# Side-chain changes in a nanobody designed against a TIGR02301 family protein

The nanobody covered a largely helical surface of a TIGR02301 family protein from Paradevosia shaoguanensis. Structures and binding effects alike were evaluated in silico, not measured.

Target: MSYPARAVDPLYQPQMERLAEIMGSLYFLEPLCKAGGVDWRAQMEGLISADEPDEDRRQRLAGAFNSGYTSFSRLYQTCTPSASEALTRLLVEAEKTARDVHSRYAE

Starting nanobody: QVQLVESGGGLVQAEGSLRLSCLVSGDVSLNITMGWYRQAPGKQREFVARIMLFDVTKYADSVRGRFTISKDNSKKTLYLQMGSLQPEDTAVYYCRLFGRESYWGQGTQVTVSS

The two are predicted to dock like this:
Amino acid sequence: MSYPARAVDPLYQPQMERLAEIMGSLYFLEPLCKAGGVDWRAQMEGLISADEPDEDRRQRLAGAFNSGYTSFSRLYQTCTPSASEALTRLLVEAEKTARDVHSRYAE
Amino acid sequence: QVQLVESGGGLVQAEGSLRLSCLVSGDVSLNITMGWYRQAPGKQREFVARIMLFDVTKYADSVRGRFTISKDNSKKTLYLQMGSLQPEDTAVYYCRLFGRESYWGQGTQVTVSS
């Protein structure tokens, strides 16, 4: 059952939180697997700058990023094949989610 | 250490075009969010355009359809192609690179005469 949106959340808030979470997971996984060259913390800052959320929404986005980082740091100590596969899937999901959020937000 | 240097500004007649460049130096990839901002005399700095990872772009309403943001990773350069310029586009244009801290260039002056 979905919970009612808090205090005038935009309809895309859940997708933004998922994108922030993915960015946090990638922030952990890419250095672990010696992959990528993307600064995922900087990418999240760009997301926030574009959306200009109120403080409550900003804190939830930051929490999602931290949760994504922490959950993967607890699962993986080295770059196993499973970690590498997760990295690939998360990059695909990040692109789909980013495009979805942008289309809804930017009109 | 990261440095941003804008160029390509100048004086142009209304309805003219300019292309701004932002050269990024330092140990950084251009696979991160970058953007253009501008500040007109007596006004606050305002957003113009942004390019995110996956080439997702956003534009201020005032420039949509007239300006195009792009980048060339091999040259470590961010571009802003400005067309159909009007006097209200007169401003100092700044590029921004998002990292642990925001990095800003020194700005380049664009002046559009009538």
């Amino acid at each position: 059952m979905s919970y009612p949106a808090r205090a005038v959340d935009p309809l895309y808030q859940p997708q933004m939180e998922r994108l922030a979470e993915i960015m946090g997971s990638l922030y952990f996984l890419e250095p672990l697997c010696k992959a990528g060259g993307v600064d995922w913390r900087a990418q999240m800052e760009g997301l926030i700058s574009a959306d200009e959320p109120d403080e409550d929404r900003r804190q939830r986005l930051a929490g999602a990023f931290n949760s994504g980082y922490t959950s993967f740091s607890r699962l993986y100590q080295t770059c196993t094949p499973s970690a590498s596969e997760a990295l690939t899937r998360l990059l695909v999901e990040a692109e789909k989610t980013a495009r979805d959020v942008h289309s809804r937000y930017a009109e | 250490q990261v440095q941003l240097v804008e160029s390509g500004g100048g004086l142009v007649q209304a309805e003219g075009s300019l292309r701004l460049s932002c050269l990024v130096s330092g140990d950084v990839s251009l696979n991160i969010t970058m953007g253009w901002y501008r500040q007109a005399p007596g006004k606050q700095r305002e957003f113009v355009a942004r390019i995110m990872l996956f080439d997702v772009t956003k534009y201020a309403d005032s420039v949509r359809g007239r300006f195009t943001i792009s980048k060339d990773n091999s040259k470590k350069t961010l571009y802003l192609q400005m067309g159909s310029l009007q006097p209200e586009d007169t401003a100092v244009y700044y590029c921004r690179l998002f990292g642990r801290e925001s990095y800003w260039g020194q700005g380049t002056q664009v002046t559009v005469s009538s």

Numbering runs sequentially along each chain, without antibody-specific conventions. The covered surface lay mainly on two helical stretches of the target, W40 to A50 and A94 to Y105. Each candidate was made from, and compared with, the best design so far, called the current lead.

## 1. V56L

Note on V56L: predicted binding went up. In CDR2, valine had rested against target R99 and H102, and the longer leucine also reached A98, probably filling the space better. Binder F54 gained contact with target A98, binder I32 met A42, and binder N31 hydrogen-bonded to the backbone of target G37. The change was carried forward.

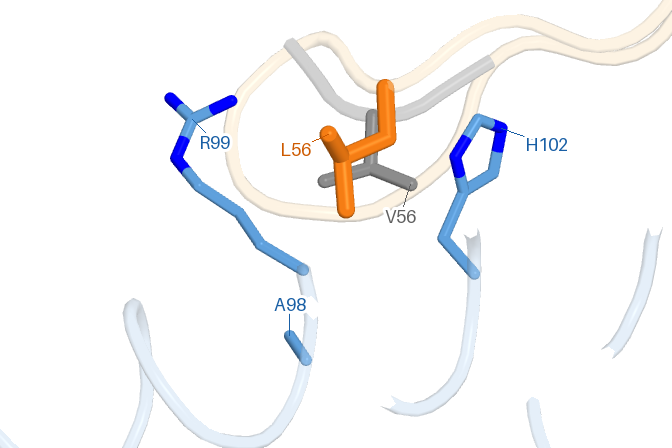
V56L, with the old side chain in gray, the new one in orange, and target A98, R99 and H102 in blue. In every panel, a dashed line is a polar contact in that particular model; the text follows the consensus of the predictions, so the two can differ.

## 2. F54G

The F54G variant seemed, in the model, to bind much less strongly than the current lead. This CDR2 phenylalanine had lain against target A94, E95 and A98, and with glycine no reliable binding arrangement emerged. Removing the ring presumably stripped away important nonpolar contact.

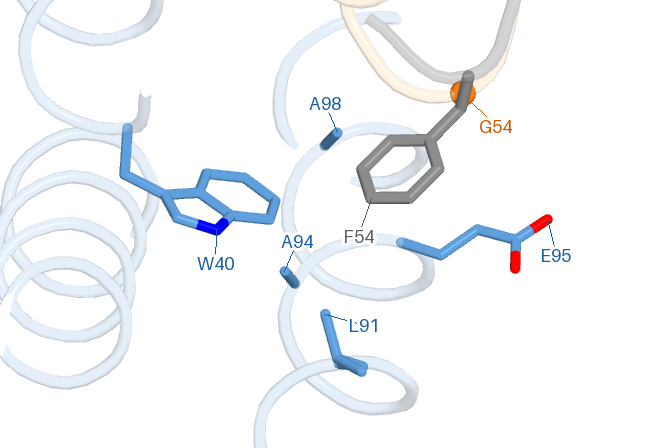
F54G with target W40, L91, A94, E95 and A98.

## 3. K58L

K58L was predicted to be beneficial for binding. The CDR2 lysine had only grazed target H102, Y105 and A106, and leucine made no lasting contact, so local packing did not explain the gain. Elsewhere, binder R100 formed a salt bridge with target E45, which may have contributed. The current lead became V56L/K58L.

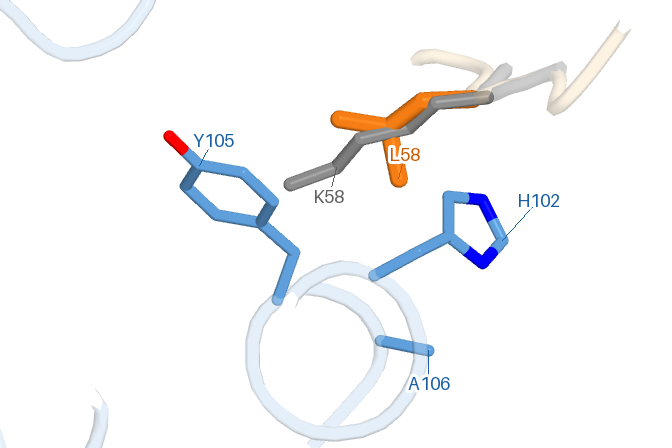
K58L with target H102, Y105 and A106.

## 4. L53F

With L53F, predicted binding fell sharply. Leucine in CDR2 had nestled against target W40 and Q43. Phenylalanine kept Q43 and reached L19, M23 and A98, but lost W40. The bulkier ring may have fitted poorly beside the tryptophan, despite finding new neighbours.

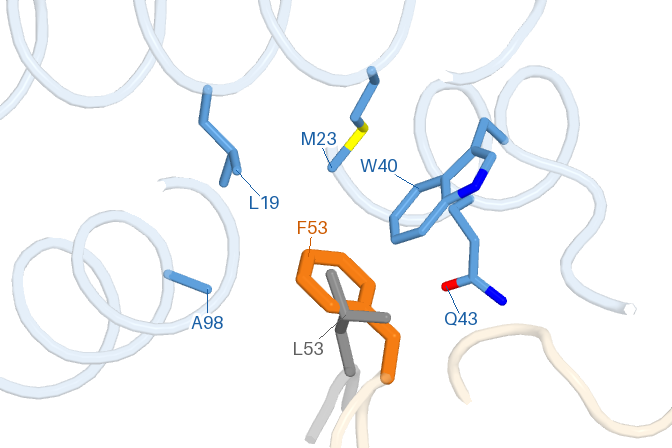
L53F with target L19, M23, W40, Q43 and A98.

## 5. F98D

The F98D variant was expected to bind less strongly than the current lead. The CDR3 ring had covered target G46, S49 and A50, whereas aspartate merely brushed A42 and S49. Binder R100 left target E45 for a salt bridge with D39 and a hydrogen bond to Y27. A short, charged side chain was probably poor cover for this patch of small residues.

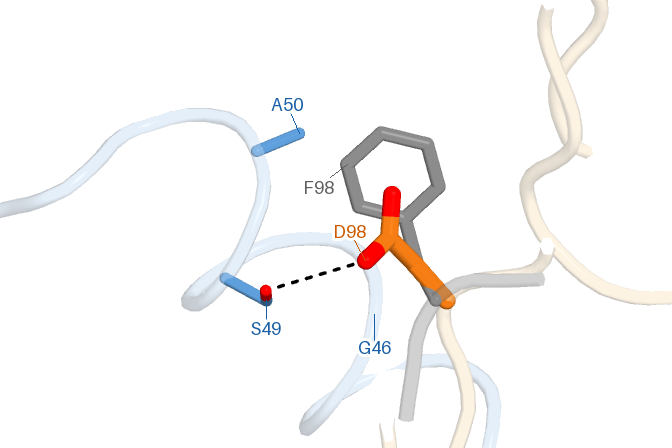
F98D with target G46, S49 and A50.

## 6. F54M

F54M was computed to be highly detrimental to binding. The contacts with target A94, E95 and A98 gave way to a complex that could not be modelled with confidence. Methionine is nonpolar but slender and flexible, which suggested that hydrophobicity alone could not replace the ring.

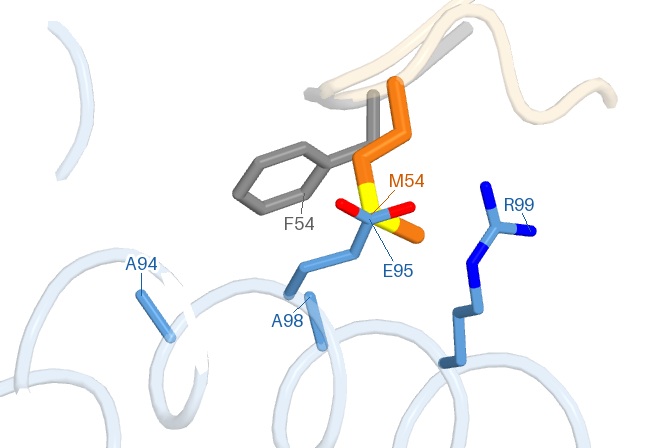
F54M, laid onto the earlier design's pose, with target A94, E95, A98 and R99.

## 7. R96H

Note on R96H: predicted binding dropped steeply. The CDR3 arginine had hydrogen-bonded to target S49, while histidine held no consistent contact. Histidine can also form hydrogen bonds, but was probably too short to reach the serine.

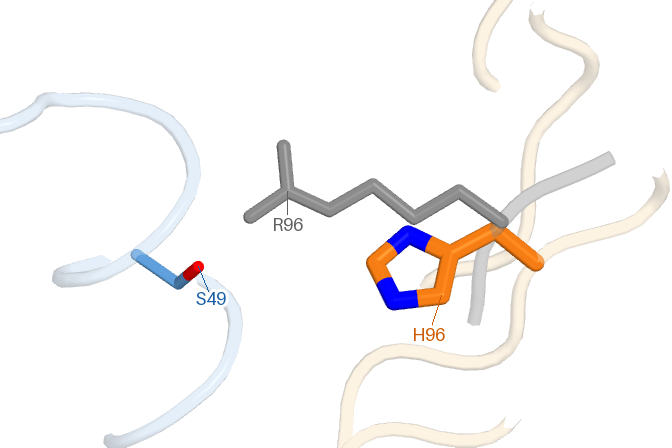
R96H with target S49.

## 8. L53E

The L53E variant appeared, by prediction, to bind far more weakly than the current lead. Leucine's contacts with target W40 and Q43 were replaced by no dependable docking at all. Burying a carboxylate beside the tryptophan would probably be costly, and together with L53F this pointed to a need for both nonpolar character and the right size.

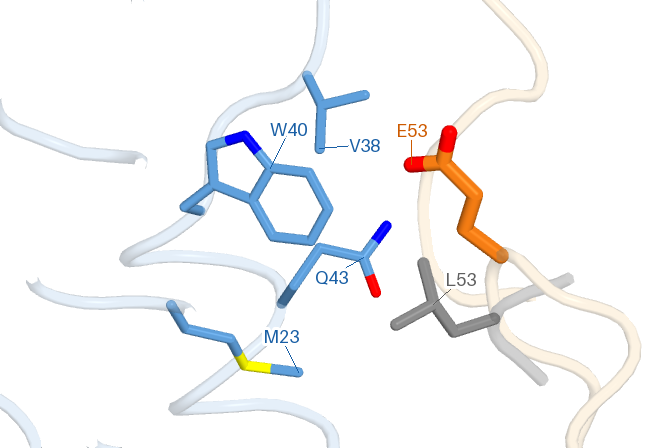
L53E with target M23, V38, W40 and Q43.

## 9. F98R

F98R was predicted to be very harmful to binding. Phenylalanine had spanned target G46, S49 and A50, but the arginine variant found no convincing position on the target. Both charges had now fared poorly here, consistent with a patch that offers neither of them a partner.

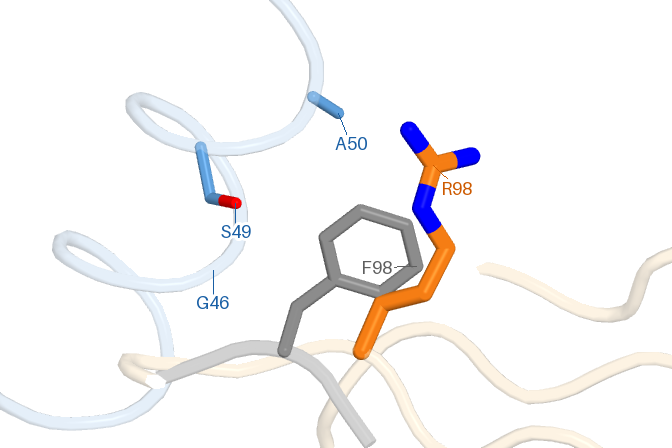
F98R with target G46, S49 and A50.

## 10. I32M

With I32M, predicted binding rose. In CDR1, isoleucine had touched only target A42, whereas methionine lay against both A42 and Q43. Neighbouring binder N31 also gained a hydrogen bond to Q43. A side chain without branching next to the backbone may have settled more easily along the helix. The current lead became I32M/V56L/K58L.

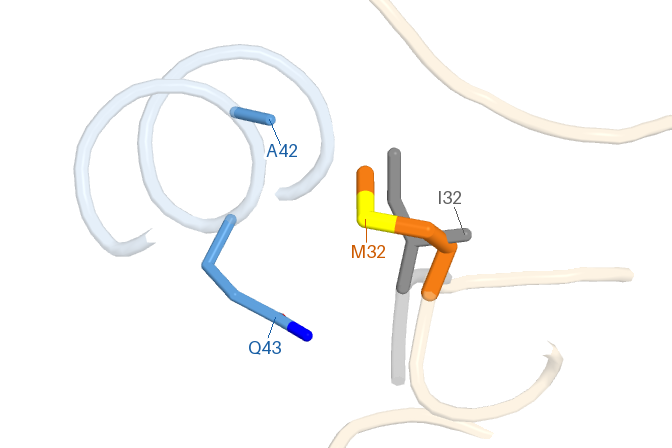
I32M with target A42 and Q43.

## 11. L53F

Tried on this new lead, L53F was modelled as binding much less strongly. The ring again exchanged target W40 for L19, M23 and A98 while keeping Q43. Binder L58 picked up target H102, but binder M32 and F54 lost Q43 and A98, respectively, and N31 lost its new hydrogen bond. The extra bulk apparently unsettled the surrounding contacts.

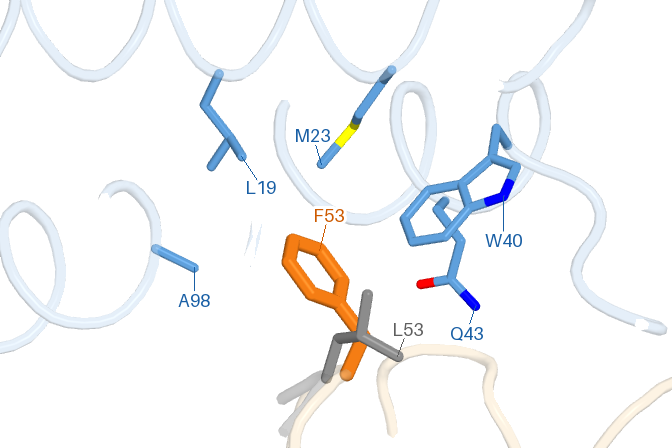
L53F with target L19, M23, W40, Q43 and A98.

## 12. R50G

R50G was expected to be strongly detrimental to binding. The CDR2 arginine had leaned on target A50, and glycine kept no stable contact. Binder N31 lost a hydrogen bond to target Q43, while binder L58 met Y105. So large a loss was hard to explain by one alanine contact, and the arginine may also have braced the binding loops.

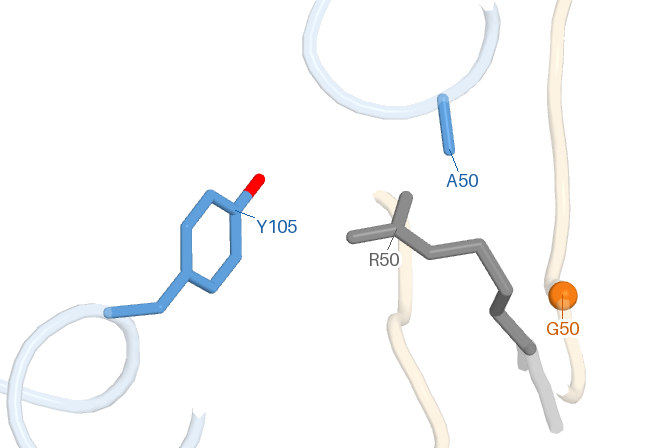
R50G with target A50 and Y105.

## 13. F98I

Note on F98I: predicted binding went down greatly. With isoleucine in place of the ring over target G46, S49 and A50, the binder's placement became uncertain. Isoleucine is nonpolar, so this patch probably needed a broad, flat face as well. The contacts did not explain why aspartate had been less damaging.

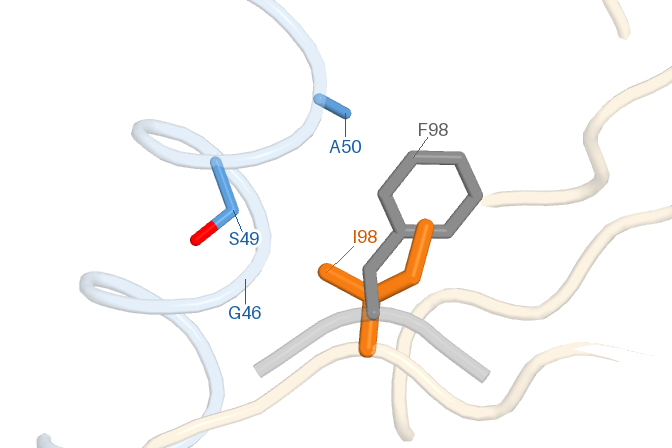
F98I with target G46, S49 and A50.

## 14. L56F

The L56F variant seemed, in the model, to bind far less strongly than the current lead. Leucine had fitted against target A98, R99 and H102, but phenylalanine yielded no trustworthy complex. The space that favored leucine over valine was possibly too tight for a rigid ring.

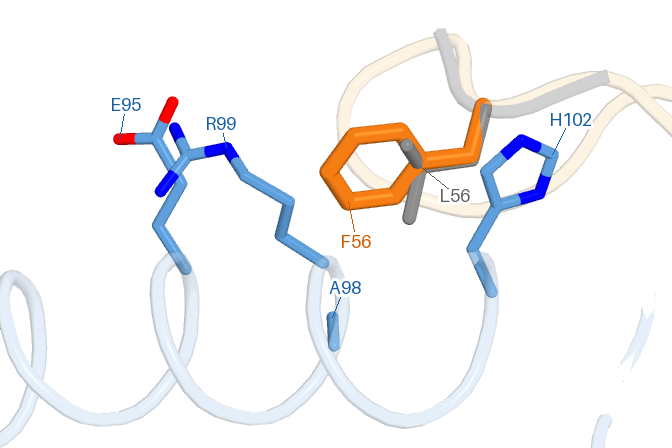
L56F with target E95, A98, R99 and H102.

## 15. M32L

M32L was predicted to be roughly neutral for binding. Leucine preserved methionine's contacts with target A42 and Q43, although binder N31 lost a hydrogen bond to Q43. This suggested that reaching Q43 from position 32 mattered more than that bond. The current lead retained methionine.

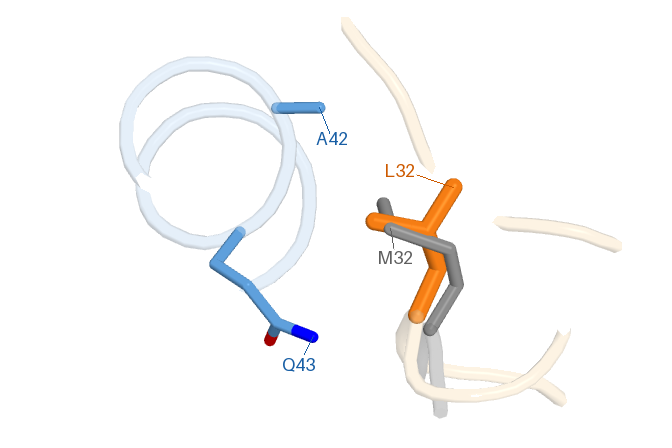
M32L with target A42 and Q43.

## 16. F54L

With F54L, predicted binding declined heavily. Where phenylalanine had covered target A94, E95 and A98, leucine gave no credible bound structure. Like glycine and methionine, it lacks the wide aromatic face that this stretch of helix appeared to favor.

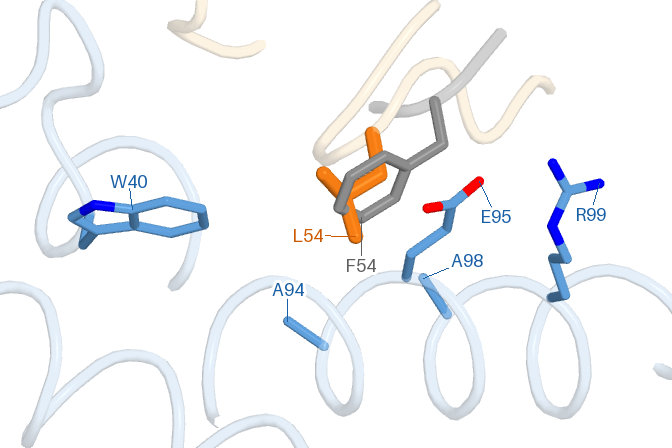
F54L with target W40, A94, E95, A98 and R99.

## The final design and the target's preferences

The best design overall was I32M/V56L/K58L. It was predicted to bind far better than the starting nanobody, with moderate confidence in the modelled interface.

Final nanobody: QVQLVESGGGLVQAEGSLRLSCLVSGDVSLNMTMGWYRQAPGKQREFVARIMLFDLTLYADSVRGRFTISKDNSKKTLYLQMGSLQPEDTAVYYCRLFGRESYWGQGTQVTVSS

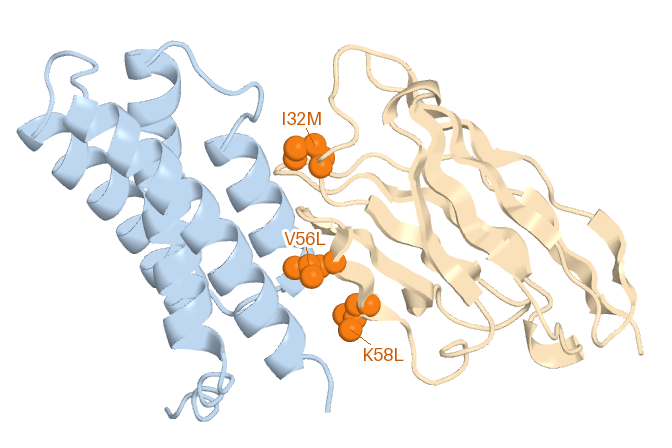
The whole final complex, with the target in pale blue, the binder in pale orange and the side chains that differ from the start as orange spheres.

The predictions favored a phenylalanine on each of the two target helices: binder F54 over A94, E95 and A98, and binder F98 over G46, S49 and A50. They also favored medium-sized nonpolar side chains nearby, with leucine at binder position 53 against target W40 and Q43, leucine at 56 against A98, R99 and H102, and methionine or leucine at 32 against A42 and Q43. Leucine was preferred to lysine at binder position 58, without a steady contact of its own.

Among polar residues, the predictions favored keeping the long arginines, binder R96 for its hydrogen bond to target S49 and binder R50 against A50. Binder R100 paired with target E45, despite lying near the like-charged R41, and backbone hydrogen bonds linked binder N31, T57 and G99 to target Q43, H102 and S49, although none of these four positions was varied. The predictions argued against removing the rings at 54 or 98, adding phenylalanine at 53 or 56, placing charge at 53 or 98, and shortening the side chains at 50 or 96.